# A nanobody against a DUF2750 domain-containing protein

The nanobody covers a surface formed by a β-strand with an exposed backbone edge, a neighbouring patch of aliphatic and aromatic side chains, and a largely helical C-terminal stretch. The target is a DUF2750 domain-containing protein from Alteromonadaceae. All structures and outcomes here are model predictions, and experiments might show something different.

Target sequence: MATAIPTDVETLIENIRIEQFWWDGVQIKIPFHCVYACIPNPVADEWKLINGVKVPLIRVDKYLIPLWDPFHQNMSEMPKLAVVISHHKGNQFGLFAYPADHIDEHIMLSYDEWFETQSSFQ

Starting nanobody: QVQLQESGGGLVQAGGSLRLSCAASGSSIRFHRSGWYRQAPGKQRELLASITSDGSTKYADSVKDRFTISRDNAKNTVYLQINSLKPEDTAVYYCNSIYNSSSGIRFNYWGQGTQVTVSS

Predicted starting complex, target first:
């Protein structure tokens, strides 16, 4: 559970570090605090069939996690990089990975720039 | 996944008009936020106009009265009408389309650009 601290609103519309990477010609942006690790030359420990798509599972620390194409395509080869993303499902910590061709320099966006989808140019 | 292709650029006399098109293929951009940018040699890429999925528009002050962005979801296409063109509007014009996933991951798609050249 999280409670917004009111004193942080105005003076702390601070920049959010946004990691940027490319996969299959598409730029993908994600807040830095969601990135668990970046793994060069990932190796599949096993493969699993999920909704008709073969998904390689890679080992990260004690976890065996899916490395899957965000565009739901079968991977013919393992990617150069795996960007490992953390998330919480209810009370449980989870990891998954997206493939990447390369990672760009991060950018800094304000809270409004990142979360405001209707009026933001970013 | 989405591929964007711009068209409609070319050479035009000052005071003239062009209509740029950005055709999307692969997947629908109905729920995307789309925009047009331009970049002249030696200058930073400049955002000109954006349009939300529900049709709300926003413009840079420099082009507000001359440019109009629109979308046609049935054709999966975004347009930029550029009127009263000036030599300083000469640039490569790029289409952009952004999808924000519910998990906070943003997918940013770019076209390859179309050249607009305005002669005096």
């Amino acid at each position: 559970m999280a409670t917004a601290i009111p004193t942080d609103v105005e003076t702390l519309i601070e920049n959010i570090r946004i990691e940027q990477f490319w996969w299959d010609g598409v730029q993908i942006k994600i807040p830095f605090h969601c990135v668990y690790a970046c793994i060069p030359n990932p190796v599949a420990d096993e493969w699993k069939l999920i909704n008709g798509v073969k998904v390689p599972l890679i080992r990260v620390d004690k976890y065996l996690i899916p490395l899957w194409d965000p565009f739901h395509q079968n991977m013919s080869e393992m990617p150069k990089l795996a960007v490992v993303i953390s998330h919480h499902k209810g009370n449980q910590f989870g990891l998954f990975a997206y493939p990447a061709d390369h990672i760009d320099e991060h950018i800094m966006l304000s809270y409004d720039e990142w979360f405001e989808t209707q009026s933001s140019f970013q | 996944q989405v591929q964007l292709q711009e068209s409609g650029g070319g050479l035009v006399q000052a005071g003239g008009s062009l209509r740029l098109s950005c055709a999307a293929s692969g997947s629908s951009i109905r729920f995307h936020r789309s925009g047009w940018y331009r970049q002249a040699p030696g200058k930073q890429r400049e955002l000109l106009a954006s349009i939300t999925s529900d049709g709300s528009t926003k413009y840079a002050d420099s082009v507000k009265d001359r440019f109009t962005i629109s979308r046609d979801n049935a054709k999966n296409t975004v347009y930029l009408q550029i009127n009263s063109l000036k030599p300083e509007d000469t640039a490569v014009y790029y289409c952009n389309s952004i999808y924000n996933s519910s998990s906070g991951i943003r997918f940013n798609y770019w076209g390859q650009g179309t050249q607009v050249t305005v002669s005096s």

Numbering is sequential along each chain and follows no antibody scheme. Changes are always in the binder.

Initially, binder Arg106 and Asn108 in CDR3 form backbone hydrogen bonds with target Lys29 and Gln27, much as paired strands do. Binder Ile105 rests on target Ile30 and Tyr98, and binder Phe107 lies among target Val26, Ile28, Pro70 and Phe71. Arg33 in CDR1 and the framework's Tyr37 and Leu47 meet the target's C-terminal stretch.

## CDR3 along the target strand

Variant 1, p.Lys58Gly + p.Ile98Leu + p.Gly104Leu + p.Phe107His, is far inferior to the start by the score. The first three positions originally only graze the target, whereas Phe107 occupies the hydrophobic patch. A more polar histidine may suit that patch poorly, but the variant has no reliable pose to confirm this.

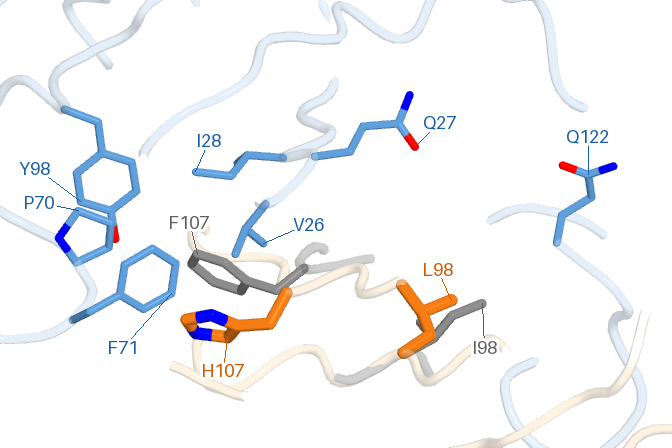
Changes p.Phe107His + p.Ile98Leu overlaid on the earlier pose, with old side chains gray, new ones orange and target residues, including Val26, Phe71 and Gln122, blue. Throughout, dashed lines are the polar contacts of just the one model drawn; the discussion ignores those that don't recur across predictions.

Variant 2 carries p.Arg33Lys + p.Ile105Leu + p.Arg106Leu + p.Tyr109Gly and is predicted to be strongly deleterious. Leucine cannot reproduce the side-chain hydrogen bond from binder Arg106 to the backbone of target Trp114, and glycine removes the ring covering target Val26. Either loss could matter, though the new arrangement is uncertain.

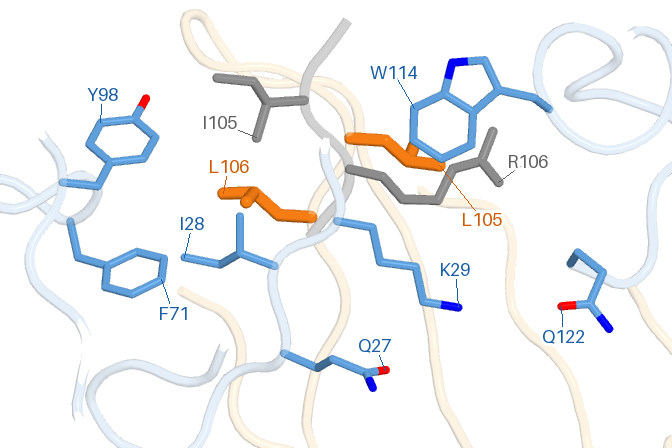
Overlay of p.Ile105Leu + p.Arg106Leu on the earlier pose, with target Lys29, Tyr98 and Trp114.

With p.Ser50Thr + p.Asp54Ile + p.Tyr59Trp + p.Arg106Gly, variant 3 is much inferior by the score. The three CDR2 positions have little or no target contact beforehand. Glycine at 106 gives up packing against target Lys29 and Trp114 and may loosen the paired backbone, although no dependable pose emerges.

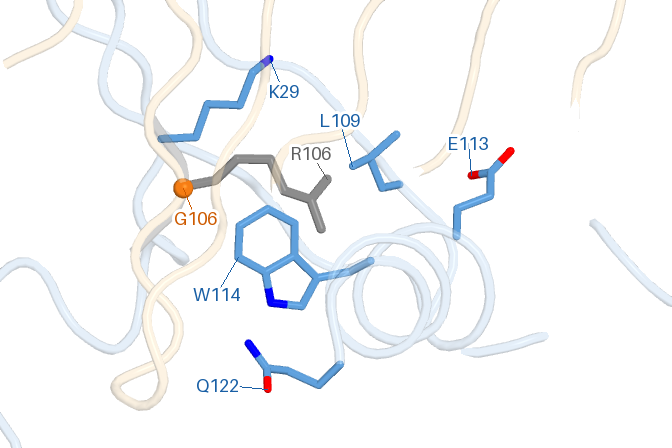
Change p.Arg106Gly with target Lys29, Glu113 and Trp114.

## The CDR3 tip and outlying loop positions

Variant 4, p.Arg30Lys + p.Ser103Pro, is predicted to be deleterious. Neither original residue touches the target steadily and the variant cannot be placed confidently, so contacts do not explain the result. Proline might restrict the CDR3 turn.

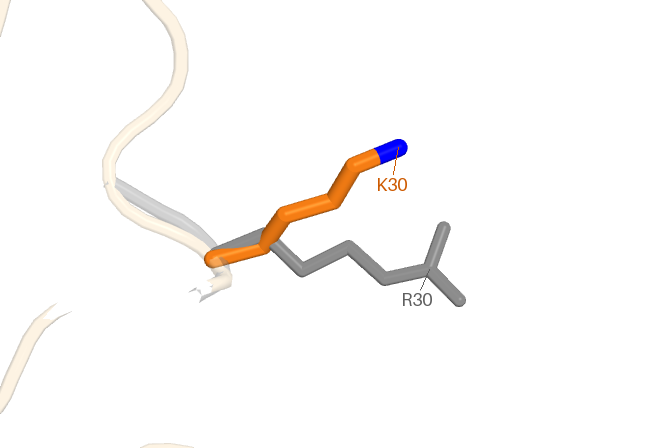
Overlay of p.Arg30Lys on the earlier pose, with no target residue close enough to draw.

The pair p.Tyr59Asp + p.Asn100Arg makes variant 5 inferior by the score. Binder Tyr59 has no steady target partner, and Asn100 only brushes target Thr117. With the new pose unresolved, the cause remains open.

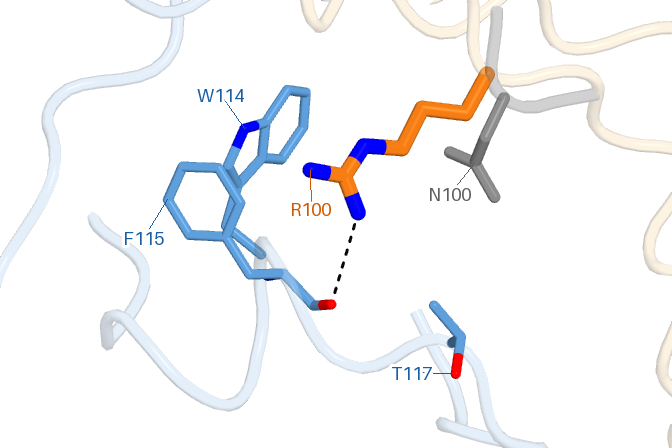
Change p.Asn100Arg with target Trp114, Phe115 and Thr117.

In variant 6, p.Asn100Tyr + p.Gly104Phe is predicted to be deleterious. Binder Asn100 starts lightly against target Thr117, and binder Gly104 skims target Lys29, Pro31 and Trp114. Two rings add considerable bulk to this loop, but no trustworthy pose shows where they go.

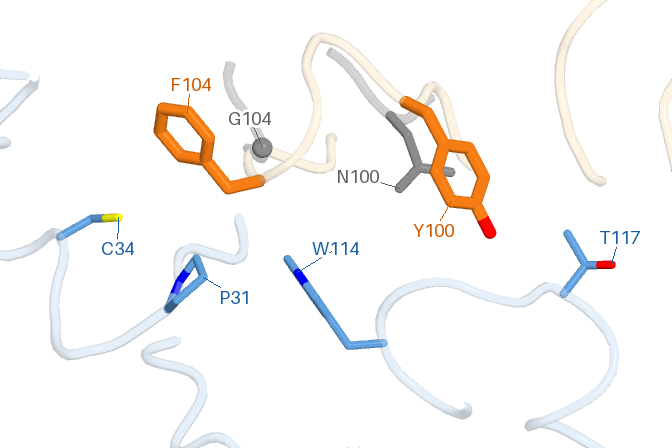
Changes p.Gly104Phe + p.Asn100Tyr with target Pro31, Cys34, Trp114 and Thr117.

## Target Gln27 and the C-terminal stretch

Variant 7, p.Asp54Glu + p.Asn108Thr, is far inferior by the score. Binder Asp54 makes no steady contact, while Asn108 holds target Gln27 through backbone pairing, packing and a further hydrogen bond. A β-branched threonine may fit less well there, though its placement is unknown.

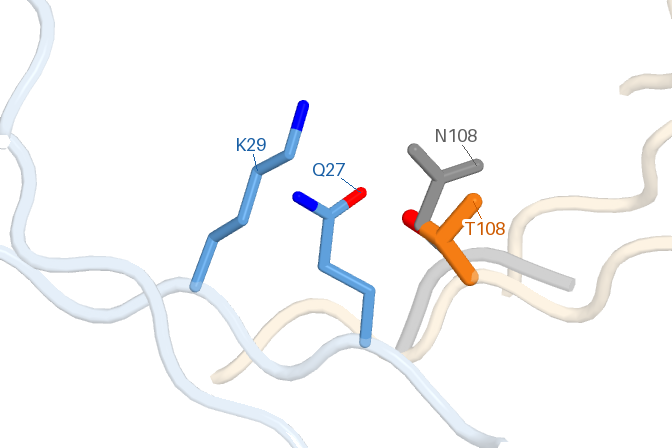
Change p.Asn108Thr with target Gln27 and Lys29.

For variant 8, p.Arg33Tyr + p.Ile98Gln, the prediction is strongly deleterious. Binder Arg33 originally lies against target Thr117 and Ser120, bonding to the latter's backbone, while binder Ile98 grazes target Gln122. The new pose is uncertain, but a rigid tyrosine may be unable to follow arginine's path.

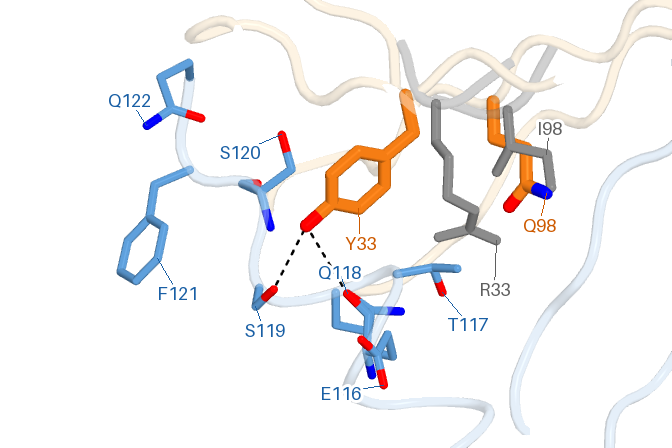
Changes p.Arg33Tyr + p.Ile98Gln with target Thr117, Ser120 and Gln122.

Variant 9 combines p.Asp54Arg + p.Ser56Arg + p.Asn100Trp + p.Asn108Phe and is much inferior by the score. Of these positions, only 108 is closely engaged beforehand, and a phenyl side chain cannot hydrogen-bond to target Gln27. Without a reliable pose, the added charge and bulk elsewhere are also suspects. The start remains the best design so far.

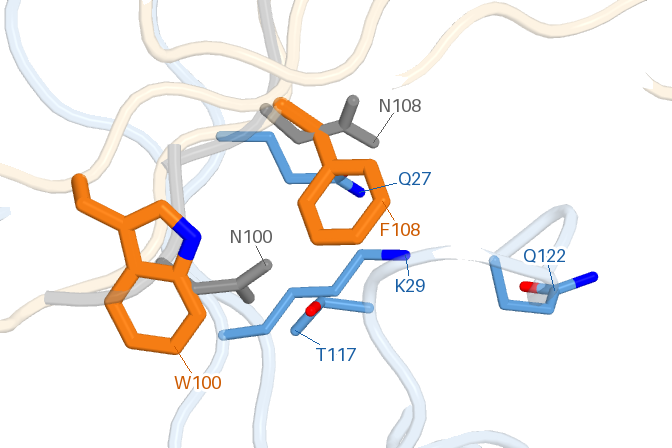
Overlay of p.Asn108Phe + p.Asn100Trp on the earlier pose, with target Gln27, Lys29 and Thr117.

## CDR2 and the paired CDR3 segment

Variant 10, p.His32Asn + p.Ser50Asp + p.Thr52Arg + p.Arg106Ser, is superior by the score. Binder Ser106 keeps the backbone pairing with target Lys29 and still touches target Trp114, but loses arginine's hydrogen bond to the latter. Binder Asn108 also loses its extra bond to target Gln27.

Binder Arg52 now brushes target Ser119, position 50 gives up a faint contact with target Phe121, and position 32 still has no steady partner. These contacts do not readily explain the gain. All four changes are carried forward.

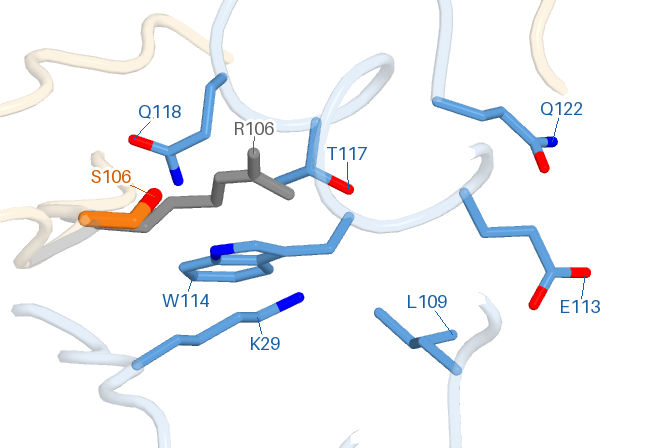
Change p.Arg106Ser with target Lys29, Trp114 and Thr117.

Built on that design, variant 11 adds p.Gly104Leu + p.Tyr109Pro and is predicted to be strongly deleterious. Binder Gly104 has only glancing contacts, but Tyr109 covers target Val26 and Phe71. Proline removes that ring and may distort the adjoining strand pairing; the model yields no firm placement.

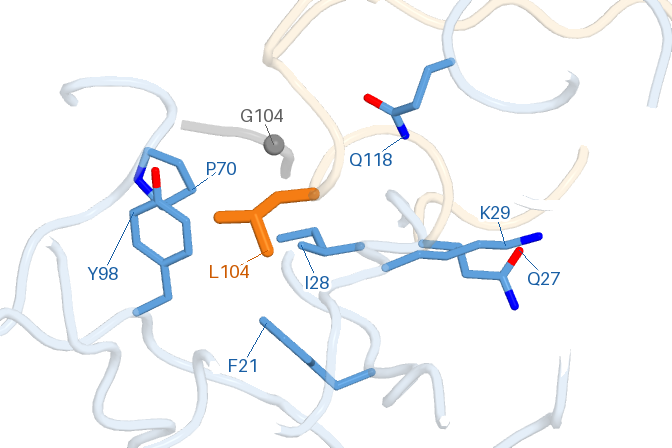
Overlay of p.Gly104Leu on the earlier pose, with target Ile28, Lys29 and Tyr98.

Variant 12, p.Arg33Pro + p.Gly104Asn + p.Ser106Met + p.Phe107Ile, is far inferior by the score. In the best design so far, binder Phe107 spans the hydrophobic patch and reaches target Tyr98. Isoleucine probably covers less of it, although the pose is unresolved and proline in CDR1 could also contribute.

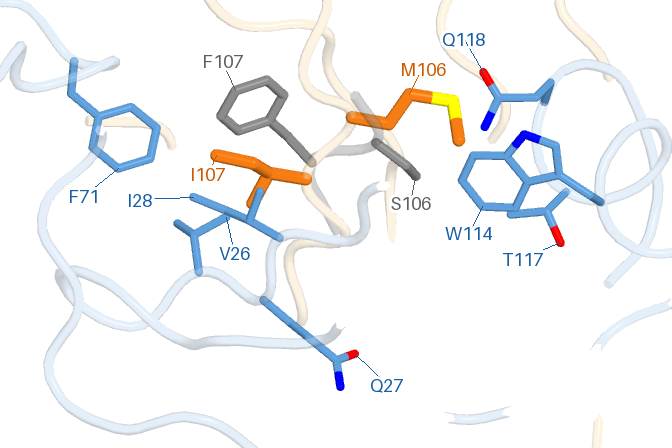
Overlay of p.Phe107Ile + p.Ser106Met on the earlier pose, with target Val26, Phe71 and Trp114.

The set p.Asp50Phe + p.Arg52Gln + p.Phe107His + p.Asn108Ala in variant 13 is predicted to be highly deleterious. Histidine again makes the patch-facing residue more polar, and alanine shortens a side chain that rests on target Gln27 and Lys29. Both are plausible costs, though the new contacts cannot be established.

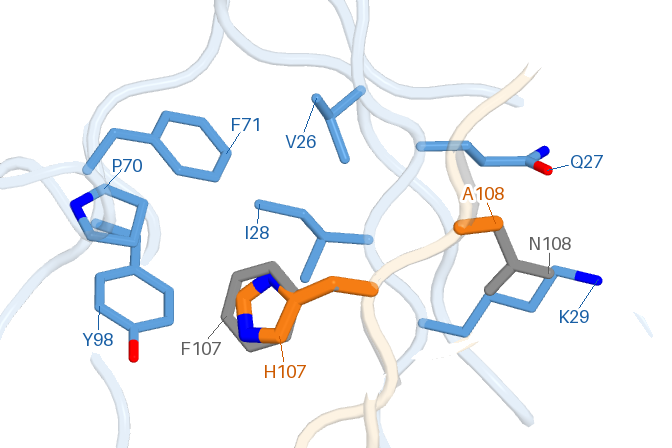
Overlay of p.Phe107His + p.Asn108Ala on the earlier pose, with target Gln27, Ile28 and Phe71.

## Around target Lys29, Pro31 and the hydrophobic patch

Variant 14, p.Arg30Lys + p.Gly104Phe + p.Ser106Arg + p.Asn108Asp, is predicted to be beneficial. Where glycine only skims the surface, binder Phe104 settles against target Pro31, Cys34, Ile85 and His87. Binder Asp108 retains the backbone pairing and adds a salt bridge to target Lys29. The restored Arg106 lies against that same lysine, so the aspartate may offset their like charges.

Binder Trp110 gains a hydrogen bond to target Gln27, binder Phe107 loses target Tyr98, and binder Lys30 has no steady contact. The new packing and salt bridge are likely contributors, but neither is isolated. All four changes are kept.

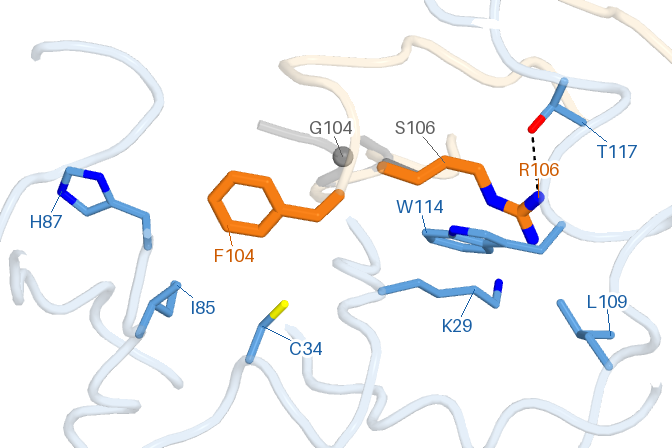
Changes p.Ser106Arg + p.Gly104Phe with target Lys29, Cys34, Ile85, His87 and Trp114.

Against this new best, variant 15, p.Lys58Asp + p.Phe107Ile, is far inferior by the score. Binder Ile107 retains only target Val26, losing Ile28, Pro70 and Phe71, and the bond from binder Trp110 disappears. Previously unengaged, position 58 now bonds to target Ser119 and rests on target Phe121, while binder Arg33 and Asp50 gain bonds to target Ser120. These additions apparently cannot make up for the uncovered patch.

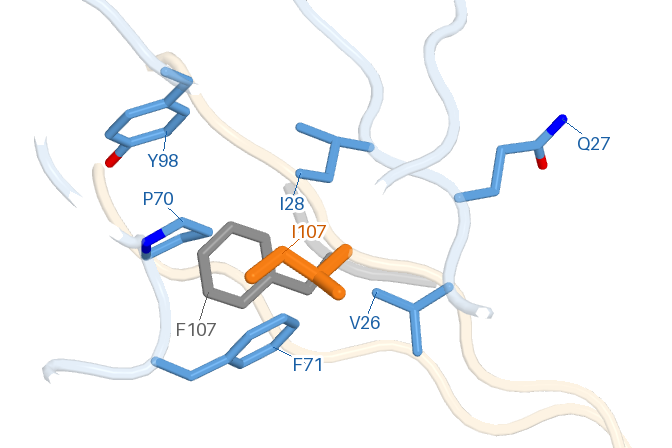
Change p.Phe107Ile with target Val26, Ile28, Pro70 and Phe71.

Variant 16 introduces p.Ser103Phe + p.Phe104Val + p.Phe107Ile + p.Asp108Gln and is predicted to be strongly deleterious. Two well-packed rings become smaller branched side chains, and neutral glutamine cannot form the salt bridge to target Lys29. The losses may compound, though no credible pose is available.

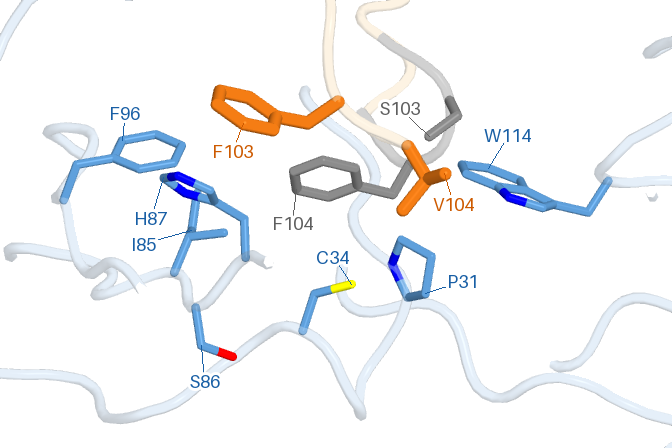
Changes p.Phe104Val + p.Ser103Phe with target Pro31, Cys34, His87 and Trp114.

## CDR3 between the helix and the strand

With p.Tyr99Lys + p.Asn100Tyr, variant 17 is superior by the score. Whereas asparagine scarcely reaches target Thr117, binder Tyr100 lies against target Trp114, Thr117 and Gln118, hydrogen-bonding to Thr117 and the Trp114 backbone. The backbone of binder Ser103 gains a bond to target Gln118. Position 99 has no steady contact either way, so tyrosine's ring and hydroxyl offer the likelier explanation, though an indirect effect of lysine is possible. Both changes are retained.

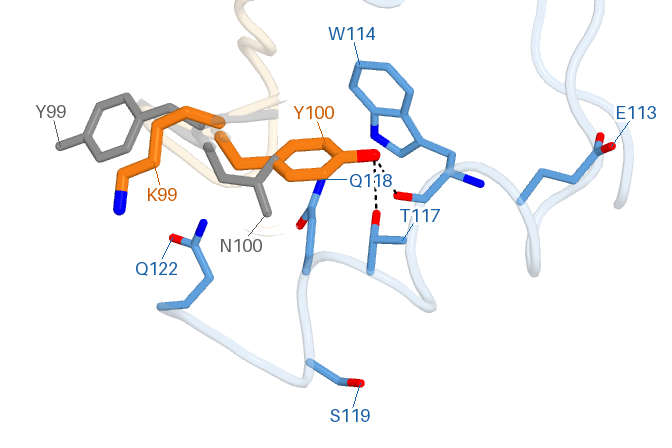
Changes p.Asn100Tyr + p.Tyr99Lys with target Trp114, Thr117 and Gln118.

Variant 18, p.Phe104Gly + p.Asp108Ile, is predicted to be highly deleterious. The binder adopts a different pose, in which Gly104 grazes target Phe32 and binder Ile108 meets target Ala37 and pairs with the backbone of target Cys38. Removing both the ring on target Pro31 and Cys34 and the salt bridge may leave too little to hold the original alignment.

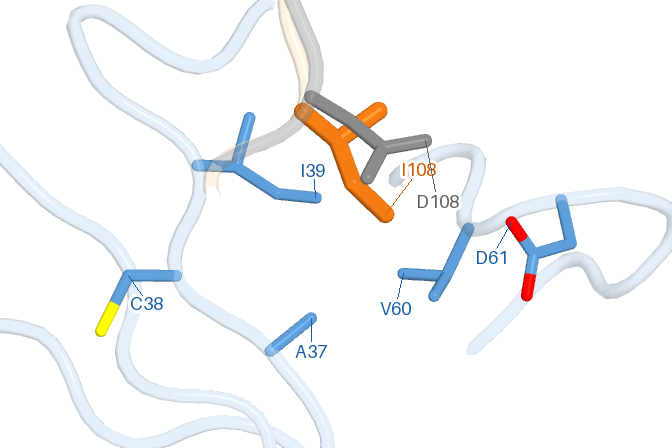
Change p.Asp108Ile, with the old binder overlaid on the new pose beside target Ala37, Cys38 and Ile39.

## The whole interface

Variant 17 is the overall best and is far superior to the start by the score, with a confidently predicted interface. It carries p.Arg30Lys + p.His32Asn + p.Ser50Asp + p.Thr52Arg + p.Tyr99Lys + p.Asn100Tyr + p.Gly104Phe + p.Asn108Asp.

Final nanobody: QVQLQESGGGLVQAGGSLRLSCAASGSSIKFNRSGWYRQAPGKQRELLADIRSDGSTKYADSVKDRFTISRDNAKNTVYLQINSLKPEDTAVYYCNSIKYSSSFIRFDYWGQGTQVTVSS

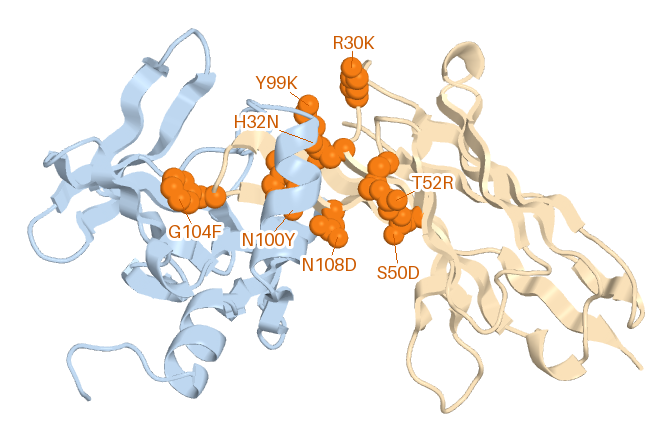
The final complex, with the target pale blue, the binder pale orange and side chains that differ from the start as orange spheres.

The predictions favor a CDR3 whose positions 106 and 108 pair with the target strand, with Ile105 and Phe107 covering the adjacent hydrophobic surface. Position 108 suits a small polar or acidic side chain near target Lys29, and 106 accommodates arginine or serine. At the margins, binder Gln1 meets target Asp24 and Phe71, binder Tyr109 and Trp110 cover target Val26 and Trp22, and binder Asn32 and Arg33 touch target Phe121 and Thr117.

They also favor phenylalanine at 104 against target Pro31 and Cys34, and tyrosine at 100 against the helix. That preference depends on the surrounding sequence, since the same pair is predicted to be deleterious in the starting nanobody.

Because every variant combines changes, the cautions are inferences: avoid histidine or isoleucine at 107, hydrophobic or β-branched residues at 108, loss of the ring at 109, and new prolines or glycines in the contacting loops.